Side-chain preferences of a nanobody against a transcriptional regulator

The target was a transcriptional regulator, or possibly one domain of it. Its site was a mostly helical patch formed by two stretches of the chain, with nonpolar side chains flanked by charged ones.

Target sequence: MSNDLFRWRKQASADEWKRLASMAGTTVGYLNQIAYGFRRPSARKAEIIEVATRNFGAYQPVTKENLVFTIPRGKTA

Starting nanobody (VHH): QLQLVESGGGLVQAGGSLRLSCTASGRLTFAGWFRQGPGKEREFVASINGPDDFTYYADSVKGRFTISRDNAKNTLYLQMNSLKSEDTAVYYCAKSGRRLNIIEYAILSSYDVWGKGTRVTVSS

Predicted starting complex, target first:
């Protein structure tokens, strides 16, 4: 199941993705892992990503709830 | 021990320009400028993050101030243009040992090394 960060990634340019990673205080690699469903962020990291997407302004923001509760790809709940 | 030394402060007329410098004994990868005006709390001015040099500015200085860094000289700069009387303050250089996110970059406690400040006075 894809998450809202995957949706955001598909709308964004490579430069916008790099900027989002910087705003979230992390790397493009870490954001890719979340967006493509290989990693679930902590509640705190998810909140920071939500704030970053709200401040970015270009696309519909992601929510921390969506990022935390979406089951990672290849894992059993 | 890392030390930060600010310079370039002084007296300038409104509408004028000044450039502040902050020289460090080590890298200023995650660094910024704060200021404290008369009777006010220390407030965020600008920050620069990382190898991508992504910058943030307080709304009150956007379009007038530019933060930059010279890694070869371990020096952080603040170019201040179109100065106003409300820019009168002691300006402080600060650095963090880690990357700061969108919530952290404007928070004083996110920075662990501080300079002693340089005074800027903008006269009308």
């Amino acid at each position: 199941m894809s998450n809202d960060l995957f949706r955001w990634r598909k709308q964004a340019s490579a430069d916008e993705w790099k900027r989002l990673a910087s705003m979230a205080g992390t790397t493009v690699g870490y954001l890719n892992q979340i967006a493509y469903g290989f990693r679930r962020p902590s509640a705190r990291k998810a909140e920071i990503i939500e704030v970053a997407t709200r401040n970015f302004g270009a696309y519909q923001p992601v929510t921390k709830e969506n990022l935390v509760f979406t089951i990672p790809r290849g894992k059993t709940a | 021990q890392l030390q930060l030394v600010e310079s370039g402060g002084g007296l300038v007329q409104a509408g004028g320009s000044l450039r502040l410098s902050c020289t460090a004994s080590g890298r200023l990868t995650f660094a910024g400028w704060f200021r404290q005006g008369p009777g006010k709390e220390r407030e965020f001015v600008a920050s620069i993050n990382g190898p991508d040099d992504f910058t943030y500015y307080a709304d009150s200085v956007k379009g007038r101030f530019t933060i930059s860094r010279d890694n070869a000289k371990n020096t952080l700069y603040l170019q201040m243009n179109s100065l106003k009387s409300e820019d009168t303050a002691v300006y402080y250089c600060a650095k963090s040992g880690r990357r700061l996110n969108i919530i952290e970059y404007a928070i004083l406690s996110s920075y662990d090394v501080w300079g002693k400040g340089t005074r800027v006075t903008v006269s009308s």

Numbering runs sequentially along each chain and follows no antibody scheme. Target residues are always labelled as such, and all others belong to the binder. None of these binders was made or assayed, so structures and outcomes alike are computed predictions.

In the starting model, I102 formed a backbone-to-backbone hydrogen bond with target M23 and rested against target M23, V51 and A52. Beside it, N101 met target A24 and I48, I103 met target V51, and R99 lay along target G25 and T26. F54 covered target R19 and S22, while D52 formed a salt bridge with target K18. Each candidate was built on and compared with the baseline, meaning the best design up to that point.

1. N49F/Y56W/E104D ranked better and became the baseline. Y56 had only grazed target S22 and M23, whereas the larger tryptophan packed against the methionine. Position 49 had no stable contact before or after, and shortening the acid at 104 removed a faint contact with target R44. The comparison could not assign the gain to any one mutation.

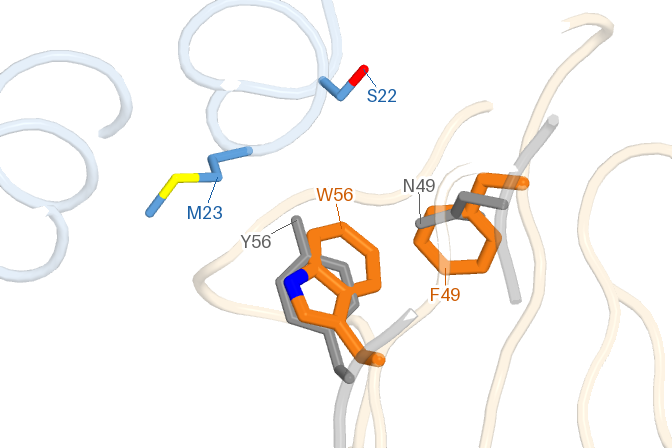
Y56W and N49F near target S22 and M23, with old side chains in gray, new ones in orange and target residues in blue. Dashes in these pictures mark polar contacts in a single prediction; the text follows the consensus of the predictions, so the two can differ.

2. D52S/W56Y/I103T ranked far worse. In the baseline, D52 had lain against target K18, W56 against target M23, and I103 against target I48 and V51. The candidate could not be placed reliably, so its contacts are unknown. A smaller, polar threonine may have suited that nonpolar pair poorly.

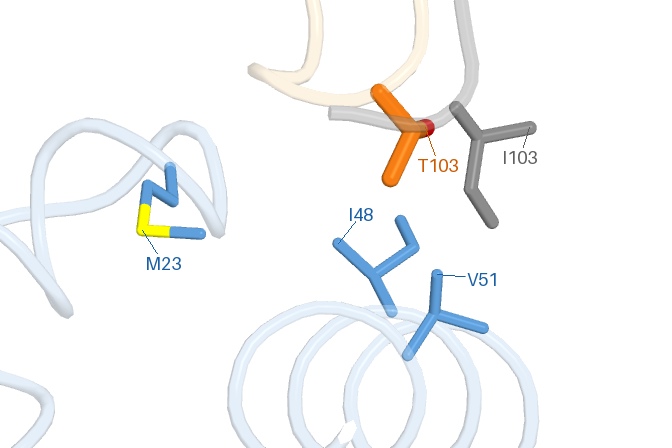
I103T laid onto the baseline pose, with target M23, I48 and V51.

3. With D52Y/L100W/N101V, predicted binding was much weaker. No dependable pose emerged. The mutations removed the acid beside target K18, put a bulky ring where L100 had skimmed target S22 and G25, and replaced the amide next to target A24 and I48 with a branched hydrocarbon. Any of these could have spoiled the fit.

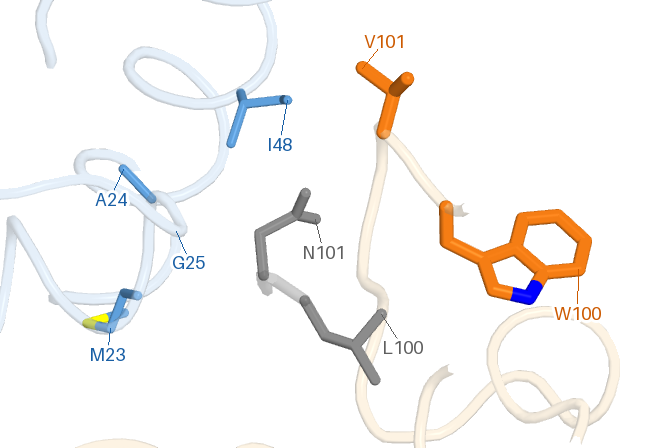
N101V and L100W overlaid on the baseline pose, with target M23, A24, G25 and I48.

4. W56V/R99L/L100S was predicted to be strongly deleterious. All three side chains became smaller: W56 had covered target M23, R99 had leaned on target loop residue G25, and L100 had brushed target S22 and G25. Lost surface coverage is a plausible cause, but the binding geometry was too uncertain to check.

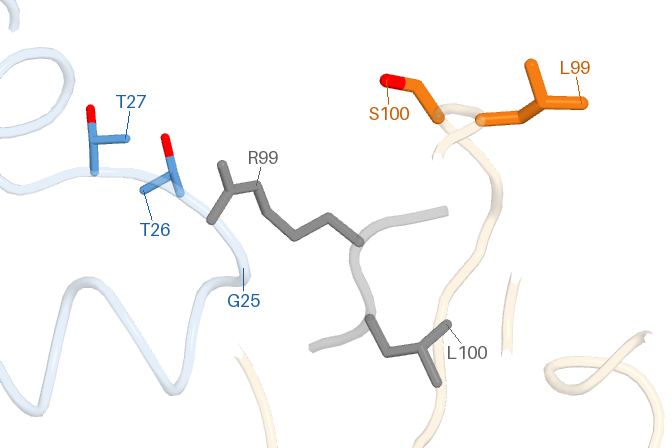
R99L and L100S placed on the baseline pose, beside target G25, T26 and T27.

5. G50A/W56Y/D104G ranked worse. Of the three original residues, only W56 had a steady contact, with target M23, and the candidate had no trustworthy pose. Removing one glycine and adding another changes the shapes a backbone can adopt, so the effect may have been indirect.

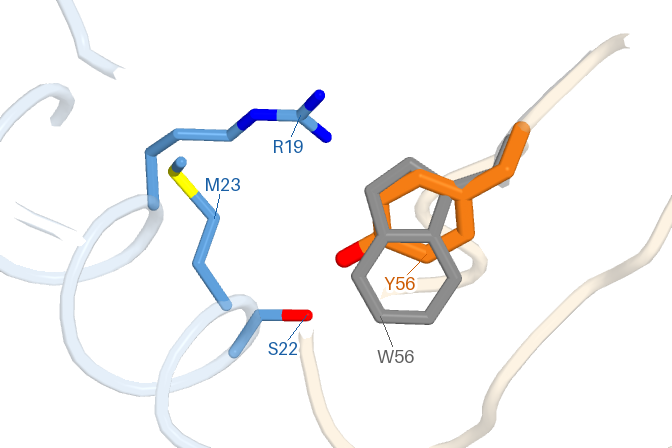
W56Y with target R19, S22 and M23.

6. W56Y alone was predicted to be beneficial and was carried forward. The restored tyrosine only grazed target S22 and M23. F54 left target M23 and picked up target K18, while D52 went from packing against that lysine to a salt bridge with it. Tryptophan's closer contact had therefore not been an advantage. By inference, the gain in candidate 1 came from N49F, E104D or both, and the loss in candidate 5 from G50A, D104G or both.

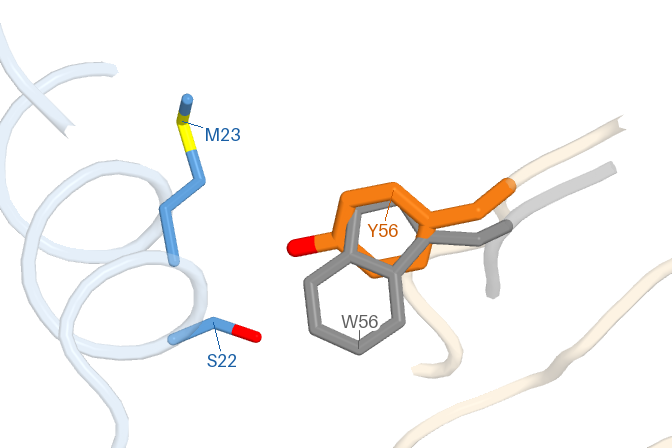
W56Y beside target S22 and M23.

7. D52V/R99A/I107A weakened predicted binding. Valine could not keep the salt bridge to target K18 and hardly reached it, and F54 lost that lysine too. A99 kept target G25 but gave up target T26, while position 107 still had no steady partner. New I103 contacts with target R44 and E47 apparently did not compensate.

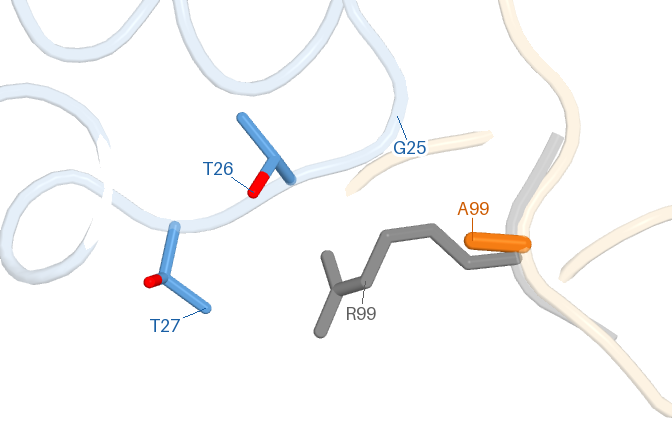
R99A alongside target G25, T26 and T27.

8. F49W/N101D/I102M ranked far below the baseline. F49 had touched target S22 only lightly, but N101 had sat against target A24 and I48, and I102 against target M23, V51, A52 and N55. The candidate lacked a reliable pose. A charge beside nonpolar residues, or a flexible methionine in place of the branched isoleucine, could have disturbed this central contact and its backbone hydrogen bond.

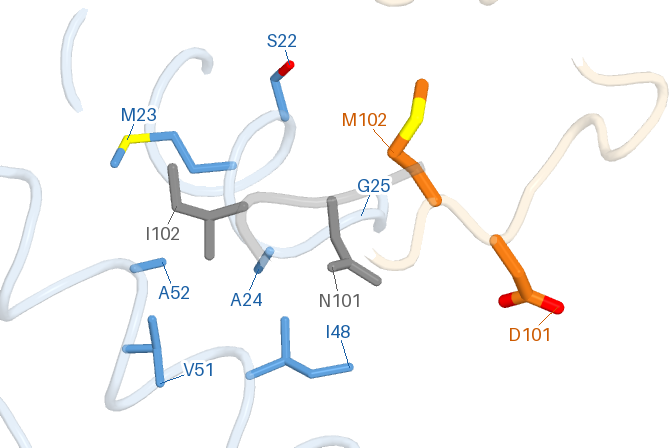
I102M and N101D laid onto the baseline pose, with target S22 to G25, I48, V51 and A52.

9. D52G/F54Y/Y56Q was predicted to be about neutral, and the baseline stayed. The salt bridge to target K18 gave way to a backbone hydrogen bond from G52 to target S22. Y54 kept target R19 and exchanged target K18 and S22 for target M23. Q56 made no lasting contact, while F49 settled against target S22. The salt bridge thus seemed replaceable, at least when other contacts formed.

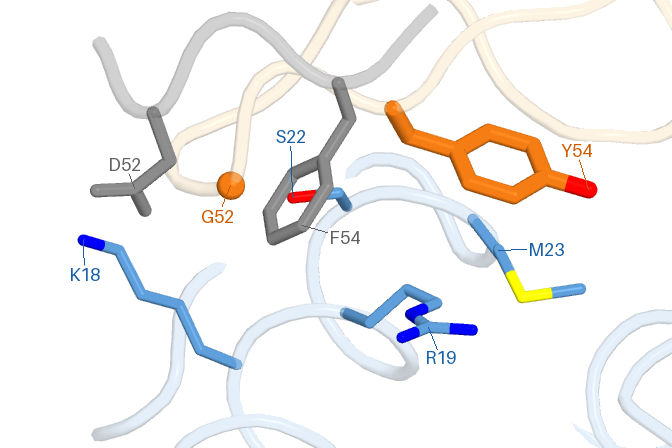
F54Y and D52G with target K18, R19, S22 and M23.

10. For D52E/Y56D/I103F, predicted binding was far weaker. The mutations lengthened the acid paired with target K18, put a charge near target M23, and placed a ring where isoleucine had fitted against target I48 and V51. Crowding or a poorly solvated charge could explain the result, although no credible pose was available to show either.

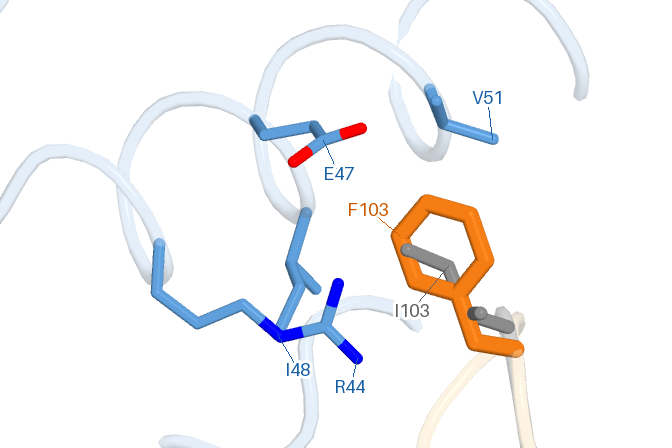
I103F with target R44, E47, I48 and V51.

11. I103L on its own ranked worse. Leucine met target I48 and V51 just as isoleucine had, so the contacts do not explain the drop. Because the two are isomers, the preference may reflect isoleucine's branch near the backbone, which affects both packing shape and loop conformation.

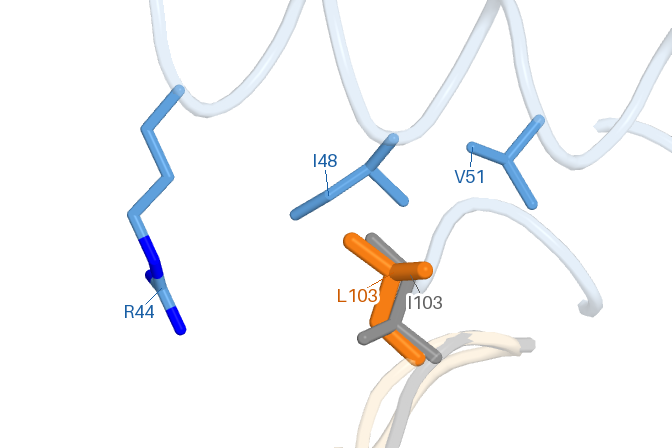
I103L next to target R44, I48 and V51.

12. D53G/R99A/I107R left the ranking about unchanged and was not kept. Positions 53 and 107 had no stable target contact in either form. A99 again held target G25 without target T26, suggesting that arginine's length and charge were dispensable in this combination. That makes D52V or I107A a likelier cause of the loss in candidate 7.

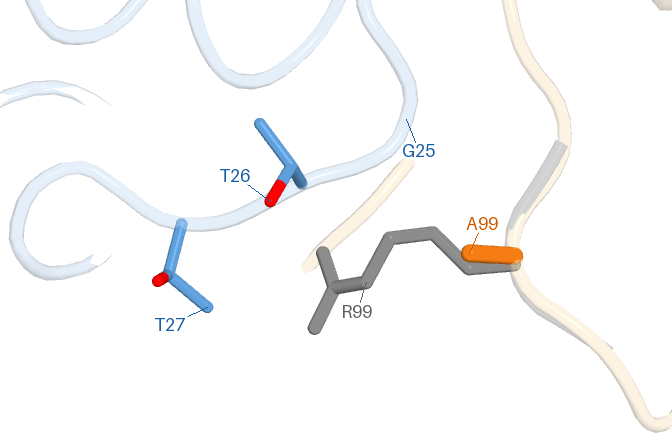
R99A near target G25, T26 and T27.

13. F54V/R99D/N101T ranked much worse. It removed the ring that had spanned target K18, R19 and S22, reversed the charge beside target G25 and T26, and altered the residue facing target A24 and I48. Its placement was uncertain. Like candidates 3 and 8, it replaced N101, which hints that asparagine mattered, though none of them isolated that change.

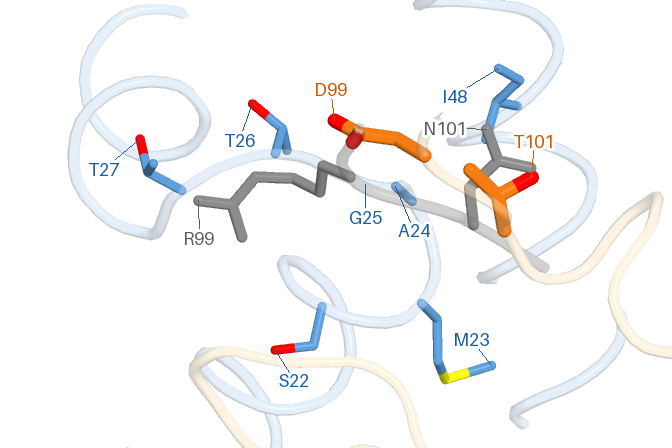
N101T and R99D with target S22 to T27 and I48.

14. The single mutation R99S was predicted to be strongly deleterious. Arginine had lain along target G25 and T26, whereas serine scarcely reached the glycine. Shortness alone is a poor explanation, since alanine was tolerated in candidate 12. Perhaps this spot favored nonpolar carbon, supplied by alanine's methyl or arginine's stem, over a hydroxyl.

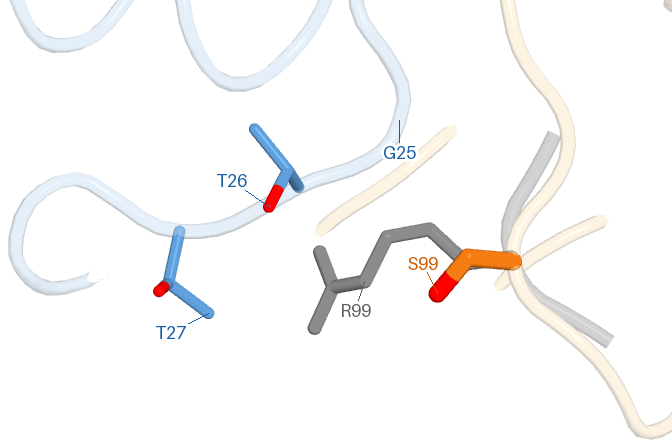
R99S beside target G25, T26 and T27.

15. F30D/Y105S/I107E ranked far better and became the baseline. I107 had lacked a steady partner, but E107 formed a salt bridge with target R44, and the pose shifted. F49 and F54 both came against target M23, and T55 gained a backbone hydrogen bond to target N55. D52 and F54 let go of target K18, and R99 left target G25. The new charge pair is an attractive explanation, since neither alanine nor arginine at 107 had engaged the target. Still, F30D and Y105S may have contributed indirectly, despite having no stable contact before or after.

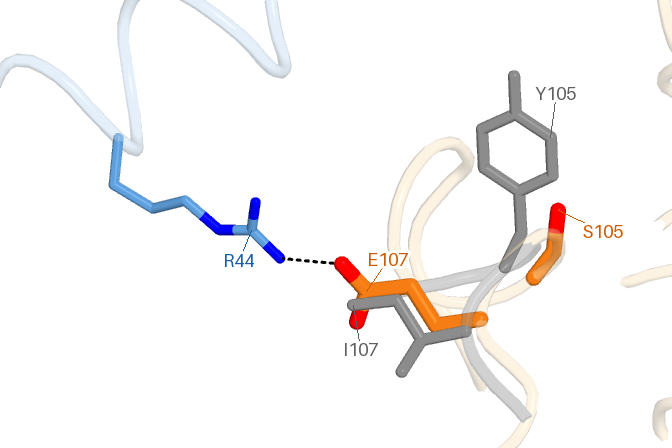
I107E and Y105S with target R44, the old binder laid onto the new pose.

16. Y56L made predicted binding weaker. In the shifted pose tyrosine had rested on target V51, while leucine only brushed target N55. The T55 hydrogen bond, the E107 salt bridge and the F54 contact with target S22 also disappeared, although D52 gained a hydrogen bond to that serine. The ring probably helped hold the binder in this orientation.

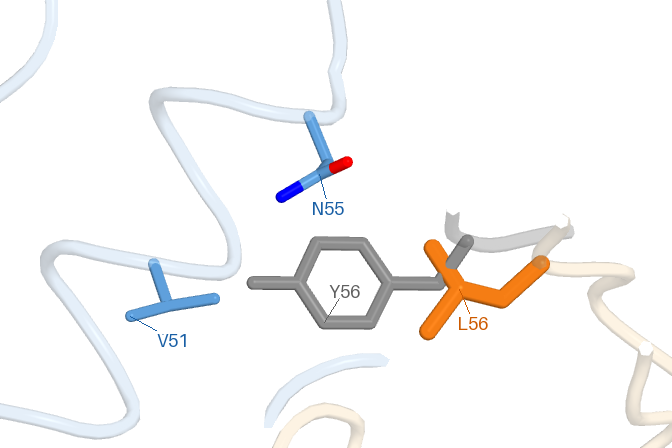
Y56L with target V51 and N55.

17. T55L/I102L/I103N ranked far worse. The backbone hydrogen bonds at 55 and 102 survived, but L102 stopped packing against target M23 and N55 and picked up target I48. N103 traded packing on target E47, I48 and V51 for hydrogen bonding to the backbone of target A24 and G25. The pose moved, carrying F54 from target R19 and S22 to target A52, N55 and F56, and N101 lost target A24. The new polar contacts seemingly could not replace the fit of the isoleucines.

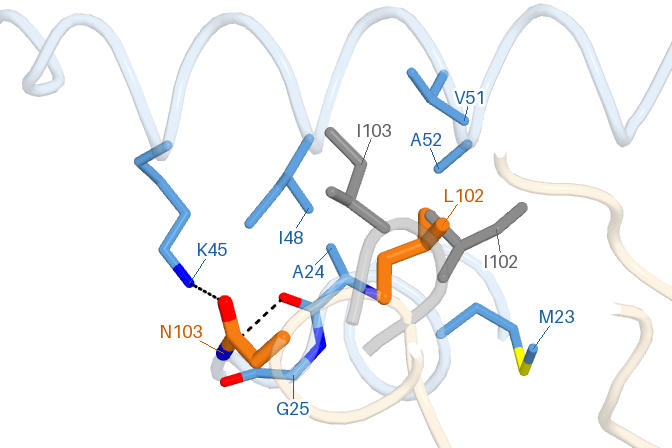
I102L and I103N with target M23, A24, G25, K45, I48, V51 and A52.

The best design overall was candidate 15, which carried F30D/N49F/E104D/Y105S/I107E relative to the start. It ranked far better than the starting nanobody, and its interface was modelled with confidence.

Final sequence: QLQLVESGGGLVQAGGSLRLSCTASGRLTDAGWFRQGPGKEREFVASIFGPDDFTYYADSVKGRFTISRDNAKNTLYLQMNSLKSEDTAVYYCAKSGRRLNIIDSAELSSYDVWGKGTRVTVSS

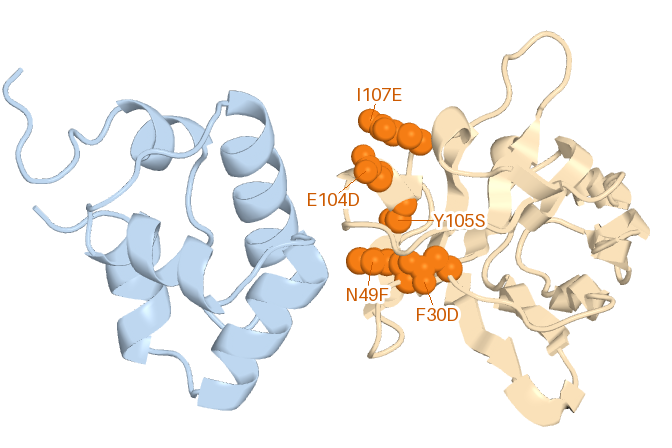
The whole final complex, with the target in pale blue, the binder in pale orange and side chains that differ from the start as orange spheres.

Against this target, the predictions favored a closely fitted nonpolar core. I102 covered target M23, V51, A52 and N55 and hydrogen bonded to the methionine's backbone, I103 covered target E47, I48 and V51, and N101 sat against target A24 and I48. Aromatic rings extended that core, with F49 on target M23, F54 on target R19, S22 and M23, and Y56 on target V51. Around it, the favored design paired acids with arginines, D52 with target R19 and both D104 and E107 with target R44, while T55 added a backbone hydrogen bond to target N55.

The clearest changes to avoid, each predicted to weaken binding on its own, were leucine at 103, leucine or tryptophan at 56, and serine at 99, although only leucine at 56 was examined in the final pose. Replacing N101 or I102, or making 103 polar or aromatic, was also disfavored, but always alongside other mutations. Overall, the predictions favored keeping both isoleucines, flanking them with aromatic rings and offering negative charge to the target's arginines.